The surface that the binder covered was a patch of exposed aromatic and aliphatic side chains, spread over helices and strands and bordered by charged residues. It belonged to a bacterial DUF6883 domain-containing protein, and the binder was a helical minibinder of 63 residues. All structures and all gains or losses in binding were computed, and none was checked by experiment.

Target sequence: MKLPAAERAVIESAKIRDYLLSTSHPVGRFKAPFFASLGYTSANWHRLEADLRDLAISGDTEPGHDSPYGQKYEIRGTLKSPSGKLAEVVTIWIILFGGDVPQFVTAFPGETT

Starting binder: QRLEDFSADEWERLLNRIFEEAGSDEALSRGLSRYVPLYMRNPAFMRGFNRALRRNSDYLIHR

Here is the predicted structure of the unmutated complex.
């Protein structure tokens, strides 16, 4: 299936700069080395945002875990990274109850389930 | 049971407790730092960690 309203998806810049690429975020700091190994940096953080938007539009989407805050979606796909490496990722999005566009929650390596 | 022999399900349960019992971002980071640097190359650990992130992703909606 496709992510509802994917072309209007919201990715807060802080989710890229201060979470996925952050060396100090309580959770993100353990994932930042993965994205760094692909060539994503603070200087080119817009590239990661763009690649996640492209994944949201074209990726294979399934409903996510139940949440009291909204409907979650999981999207698996391949990033064609700045380093030239291909990486499988899983991304999580939520459409908050009362809202109508998905917003980005997190991403992590999707090698296996 | 040795931690290196944990299944993905066992890792997920351990990591879920860390998320559930943390009362602050600092406590969460400290709890995860006990395991992630040591086991991040272990496939069962990474599957369990990713499952725990999925289950606890509501934590990340506003952070």
């Amino acid at each position: 299936m496709k992510l509802p309203a994917a072309e209007r998806a919201v990715i807060e810049s802080a989710k890229i700069r201060d979470y996925l690429l952050s060396t100090s975020h309580p959770v993100g700091r353990f994932k930042a080395p993965f994205f760094a190994s692909l060539g994503y940096t603070s200087a080119n953080w817009h590239r990661l945002e763009a690649d996640l938007r492209d994944l949201a539009i074209s990726g294979d989407t399934e409903p996510g875990h139940d949440s009291p805050y909204g409907q979650k979606y999981e999207i698996r796909g391949t990033l064609k990274s700045p380093s030239g490496k291909l990486a499988e990722v899983v991304t999580i999005w939520i459409i908050l109850f009362g809202g109508d566009v998905p917003q980005f929650v997190t991403a992590f390596p999707g090698e296996t389930t | 049971q040795r931690l290196e022999d944990f299944s993905a399900d066992e890792w997920e349960r351990l990591l879920n407790r860390i998320f559930e019992e943390a009362g602050s971002d600092e406590a969460l980071s400290r709890g995860l730092s006990r395991y992630v640097p040591l086991y991040m190359r272990n496939p069962a650990f990474m599957r369990g960690f990713n499952r725990a992130l999925r289950r606890n992703s509501d934590y990340l909606i506003h952070r």

In the starting model, the binder's second helix lay against target Pro26, Val27 and Phe30. Its third helix crossed the strands, reaching target Lys72, Glu74 and Phe108. Each mutant was made from the running best and compared with it.

The first mutant changed aspartate 9 to glutamate and glutamate 10 to glutamine, in the binder's first helix, where neither residue had a steady hold on the target. Predicted affinity stayed about level, and the starting design was kept. The new side chains also made no lasting contact, which probably explained the indifference.

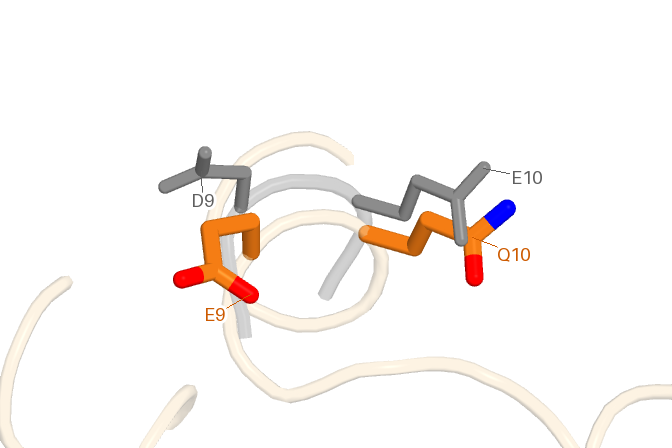
Aspartate 9 to glutamate and glutamate 10 to glutamine, with no target residue near enough to draw; close-ups show old side chains in gray, new ones in orange and target residues in blue. The close-ups each come from a single predicted structure, whose polar contacts are dashed; a bond that most other predictions lack is treated as absent in the text.

Next came phenylalanine 6 to leucine, in a loop away from the interface, and phenylalanine 19 to tryptophan, where the first helix touched target Val27. This mutant came out ahead in the prediction and became the running best. Trp19 still met Val27, while binder Arg51 gained a salt bridge to target Glu111 and binder Leu53 reached target Lys31. The larger ring may have adjusted how the helices sat, but neither edit was tested alone.

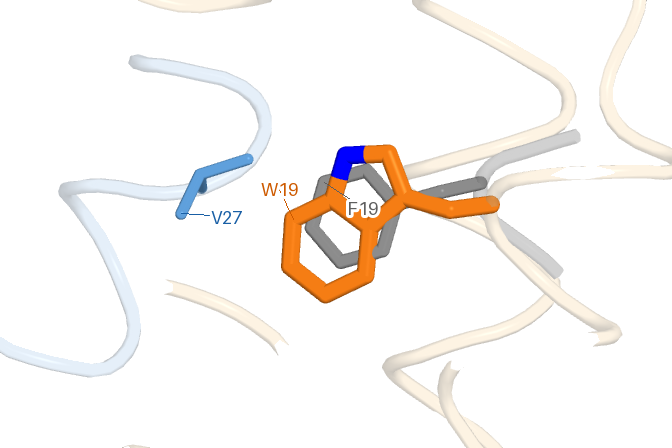
Phenylalanine 19 to tryptophan, beside target Val27.

Serine 33 to alanine was paired with arginine 54 to serine. The serine had grazed target Arg29 and Phe30, while the arginine had formed a salt bridge with target Glu74 and lain against His65, Ile92 and Phe108. The calculation showed no clear preference, and neither edit was kept. Ala33 rested on Phe30, and Ser54 hydrogen-bonded to Glu74 while still touching Phe108. The salt bridge therefore seemed replaceable, although the alanine might have masked a cost.

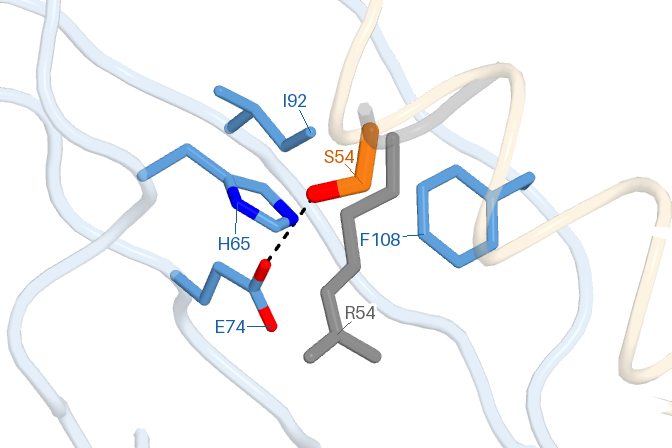
Arginine 54 to serine, with target His65, Glu74, Ile92 and Phe108.

Aspartate 25 to lysine reversed a charge in the second helix, at a residue resting on target Pro26. Predicted affinity fell. The lysine only brushed Pro26, and binder Trp19 lost target Val27. Aspartate often stabilizes the start of a helix, so the loss may have come partly from within the binder.

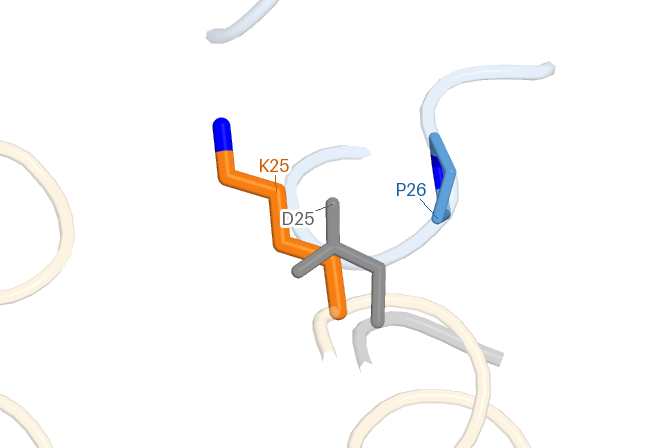
Aspartate 25 to lysine, beside target Pro26.

Leucine 53 to lysine altered a third-helix residue that lay against target Lys31 and Phe108. By the model, this mutant was far less likely to bind. No reliable bound arrangement emerged, plausibly because a positive charge had entered a largely nonpolar site beside another lysine.

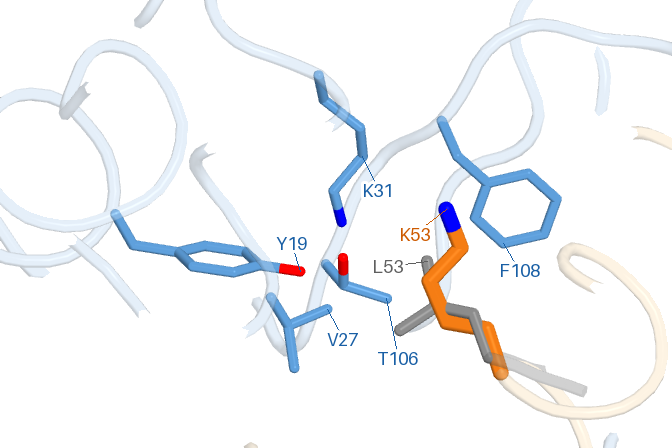
Leucine 53 to lysine, among target Tyr19, Val27, Lys31, Thr106 and Phe108.

Another mutant combined arginine 51 to leucine with serine 57 to arginine. The old residues had supplied a salt bridge to target Glu111 and a hydrogen bond to target Lys72, respectively. The calculation strongly disfavored the pair and could not place the binder with confidence. Losing the bridge, or crowding a long cation against Lys72, could each have been responsible.

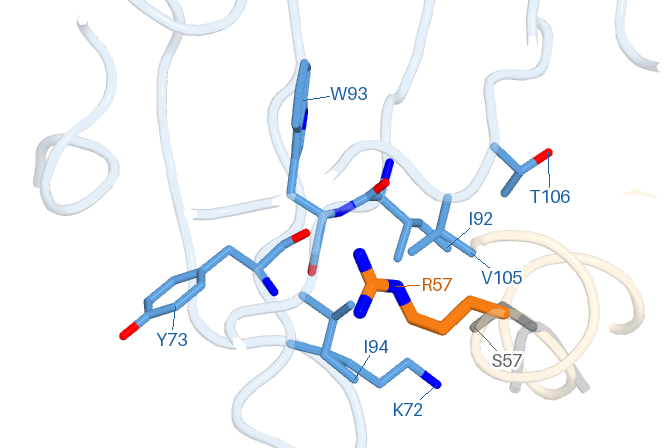
Serine 57 to arginine, laid onto the earlier design's pose, near target Lys72, Ile92, Ile94 and Thr106.

Leucine 53 to methionine and serine 57 to phenylalanine revisited the residues facing target Lys31 and Phe108, and target Lys72. The mutant came out far behind in the prediction, with no dependable pose. Phenylalanine could not repeat the serine's hydrogen bond, and methionine lacked the leucine's branched shape, but their effects could not be separated.

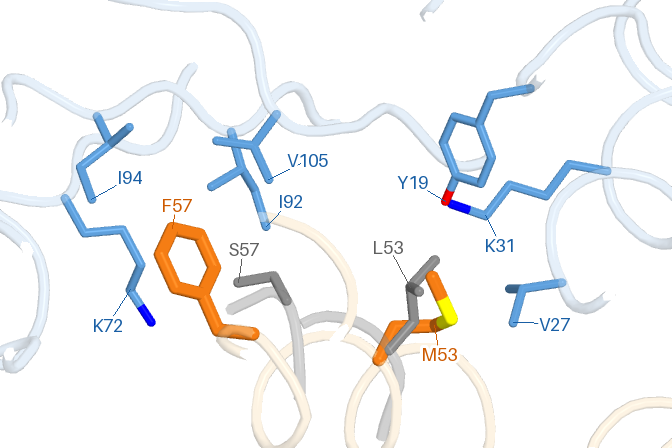
Leucine 53 to methionine and serine 57 to phenylalanine, near target Val27, Lys31, Lys72 and Ile92.

Histidine 62 to glutamine changed a residue in the binder's terminal loop that had no persistent target contact. Predicted binding was essentially unchanged, and the histidine stayed. Glutamine found no partner either, so one unengaged polar group had apparently replaced another.

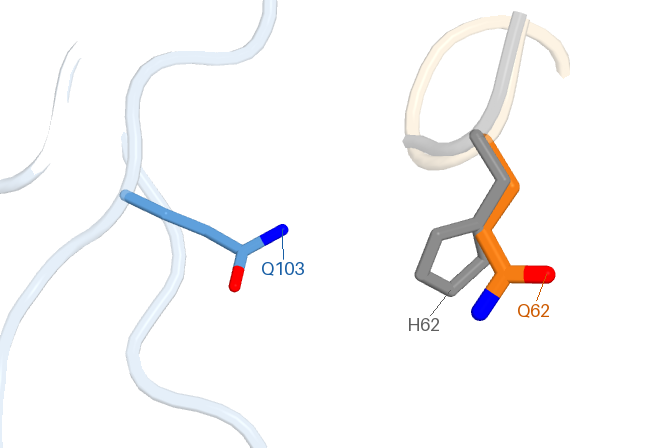
Histidine 62 to glutamine, near target Gln103.

Tryptophan 19 to tyrosine and leucine 32 to tyrosine affected residues touching target Val27 and Phe30, respectively. Predicted affinity rose sharply, and both edits entered the running best. Each tyrosine kept its predecessor's partner, while binder Tyr39 gained contact with Phe30 and binder Val36 with target Arg29. A fuller aromatic enclosure of Phe30 was a plausible reason, though the gain belonged to the two edits jointly.

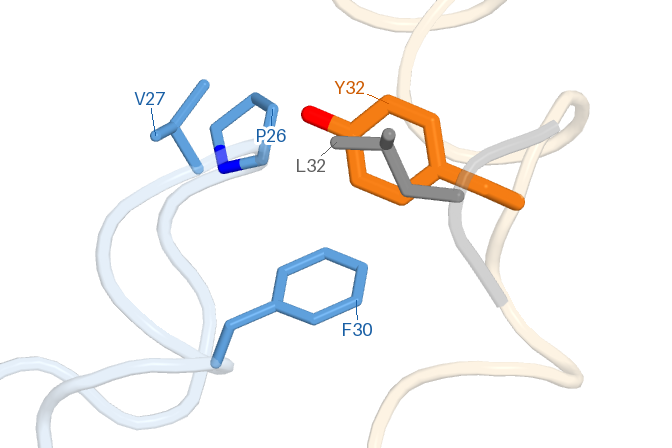
Leucine 32 to tyrosine, with target Pro26, Val27 and Phe30.

Phenylalanine 49 to glutamine accompanied aspartate 58 to glutamate in the third helix. The ring had touched target Val27, Phe30 and Lys31; the aspartate had hydrogen-bonded to target Ser67, touched Tyr69 and paired with Lys72. The mutant was much less likely to bind, by the model. Gln49 still touched Phe30 and hydrogen-bonded to Lys31 but lost Val27, and binder Tyr39 left Phe30. Glu58 kept the salt bridge but lost Ser67. Thinner nonpolar packing and an overlong acid were both possible causes.

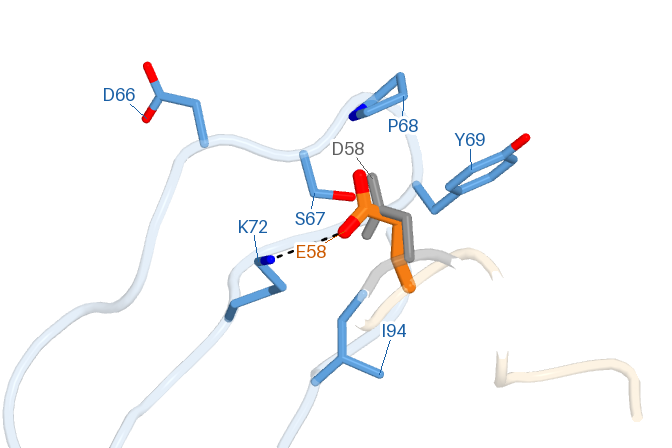
Aspartate 58 to glutamate, with target Ser67, Tyr69 and Lys72.

Phenylalanine 45 to aspartate was combined with leucine 60 to valine. Phe45 had rested on target Phe30, and Leu60 on target Tyr19, Val27 and Thr106, with a backbone hydrogen bond to Lys15. Predicted affinity fell steeply, and the binder's position became uncertain. A charge beside Phe30 probably carried a cost, and so might valine, which is shorter than leucine and less suited to a helix.

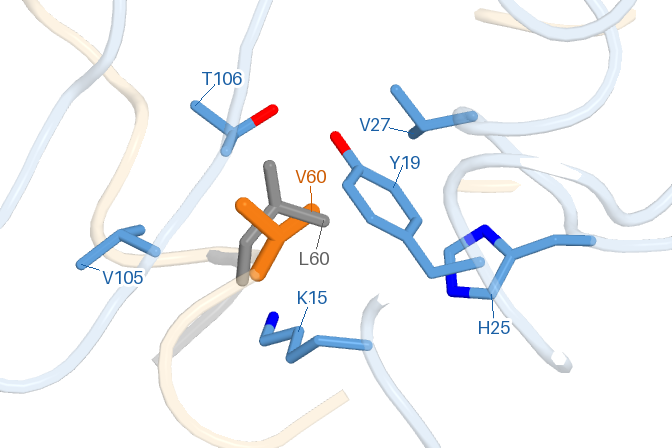
Leucine 60 to valine, among target Lys15, Tyr19, Val27 and Thr106.

Histidine 62 to phenylalanine returned to the loop residue without a steady partner. The calculation favored this mutant, which became the running best. Phe62 lay against target Tyr69, and binder Leu53 regained contact with target Phe108. Since glutamine had made no difference here, the benefit probably came from a nonpolar ring meeting the tyrosine.

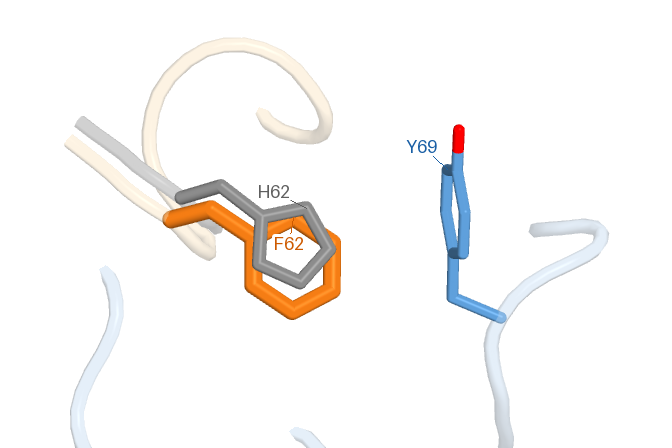
Histidine 62 to phenylalanine, beside target Tyr69.

Arginine 54 to histidine and serine 57 to tyrosine replaced the residues bonded to target Glu74 and Lys72. This pair came out behind in the prediction. His54 hydrogen-bonded to target His65 and Glu74, and Tyr57 spread over Lys72, Ile92, Thr106 and Phe108. However, binder Leu53 lost Thr106 and Phe108, and binder Arg51 lost its salt bridge. The tyrosine may have displaced useful packing, consistent with the other large residues tried at 57, though each had come with a second edit.

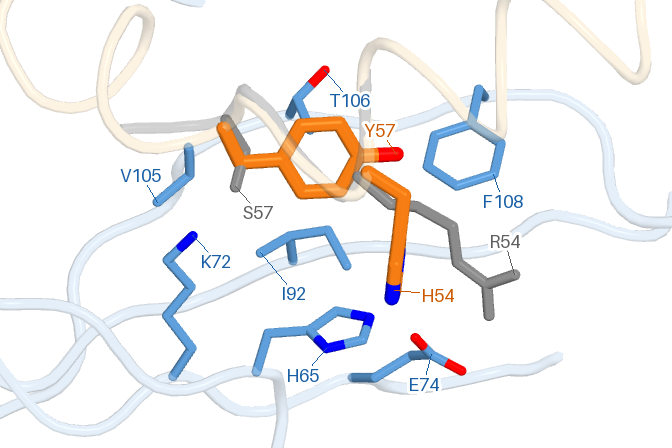
Arginine 54 to histidine and serine 57 to tyrosine, with target His65, Lys72, Glu74, Ile92 and Phe108.

Serine 33 to aspartate came with arginine 47 to glutamine. The serine had hydrogen-bonded to target Arg29, and the arginine had lain against target Glu111. The model judged binding less likely. Asp33 formed a salt bridge with Arg29, and Gln47 still touched Glu111, so the contacts offered little explanation. Lost positive charge near Glu111 was one possibility.

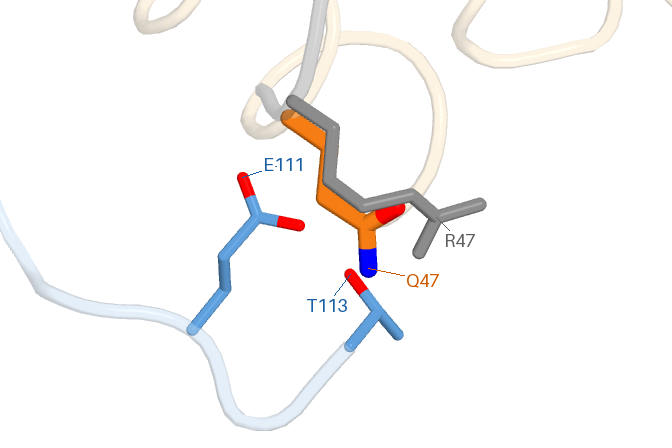
Arginine 47 to glutamine, with target Glu111 and Thr113.

Tyrosine 59 to phenylalanine, at a residue touching target Val27, was joined by arginine 63 to tyrosine, at one grazing target Lys15 and His25. Predicted affinity dropped heavily. Phe59 kept Val27, Tyr63 skimmed Lys15, and binder Arg51 lost its bridge to target Glu111. These modest shifts did not account for so large a fall.

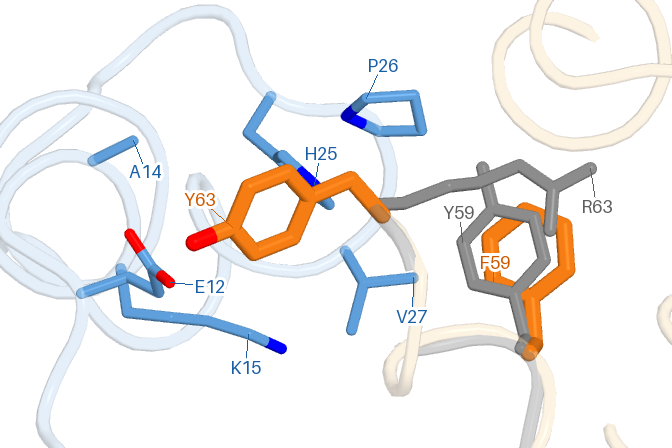
Tyrosine 59 to phenylalanine and arginine 63 to tyrosine, near target Lys15, His25 and Val27.

Tyrosine 39 to glutamine removed a second-helix ring that lay against target Phe30, Lys31 and Pro109. The edit was strongly disfavored by the calculation. Glutamine made no steady contact, and binder Val36, Met40 and Met46 lost target Arg29, Phe34 and Pro109, respectively. The ring had apparently both covered the target and supported its neighbors.

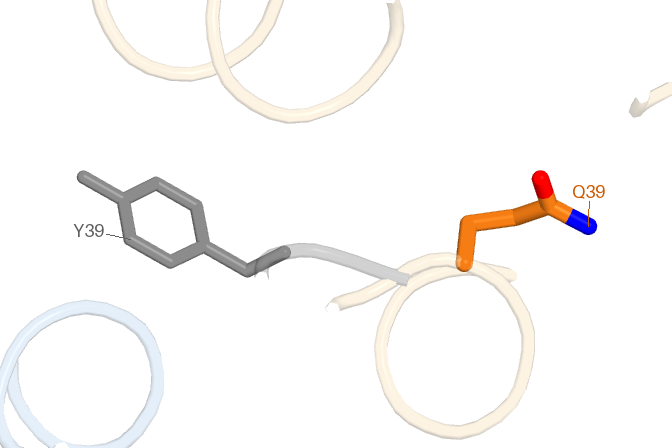
Tyrosine 39 to glutamine, with the old binder laid onto the new pose and no target residue near enough to draw.

The best design overall carried phenylalanine 6 to leucine, phenylalanine 19 to tyrosine, leucine 32 to tyrosine and histidine 62 to phenylalanine. It came out far ahead of the start in the prediction, with a confidently modelled interface.

Final binder: QRLEDLSADEWERLLNRIYEEAGSDEALSRGYSRYVPLYMRNPAFMRGFNRALRRNSDYLIFR

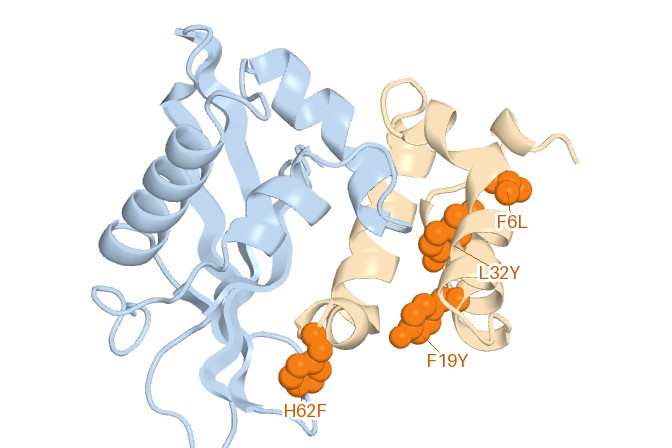
The final complex, with the target in pale blue, the binder in pale orange and side chains that differ from the start as orange spheres.

For this target, the predictions favored aromatic cover around its Phe30, supplied by binder Tyr32, Tyr39, Phe45 and Phe49. They also favored leucines at binder positions 53 and 60 and a phenylalanine at 62 against target Tyr69. Single edits supported positions 39, 53 and 62, as well as Asp25 beside target Pro26; the other preferences rested on paired edits. At the polar border, the favored designs kept a small Ser57 and a short, acidic Asp58 beside target Lys72, and arginines near target Glu111, while Arg54 appeared more negotiable. The changes to avoid, by these predictions, were polar or charged replacements in the nonpolar patch, lysine at 25 and, less certainly, bulk at 57 or the paired change at 59 and 63.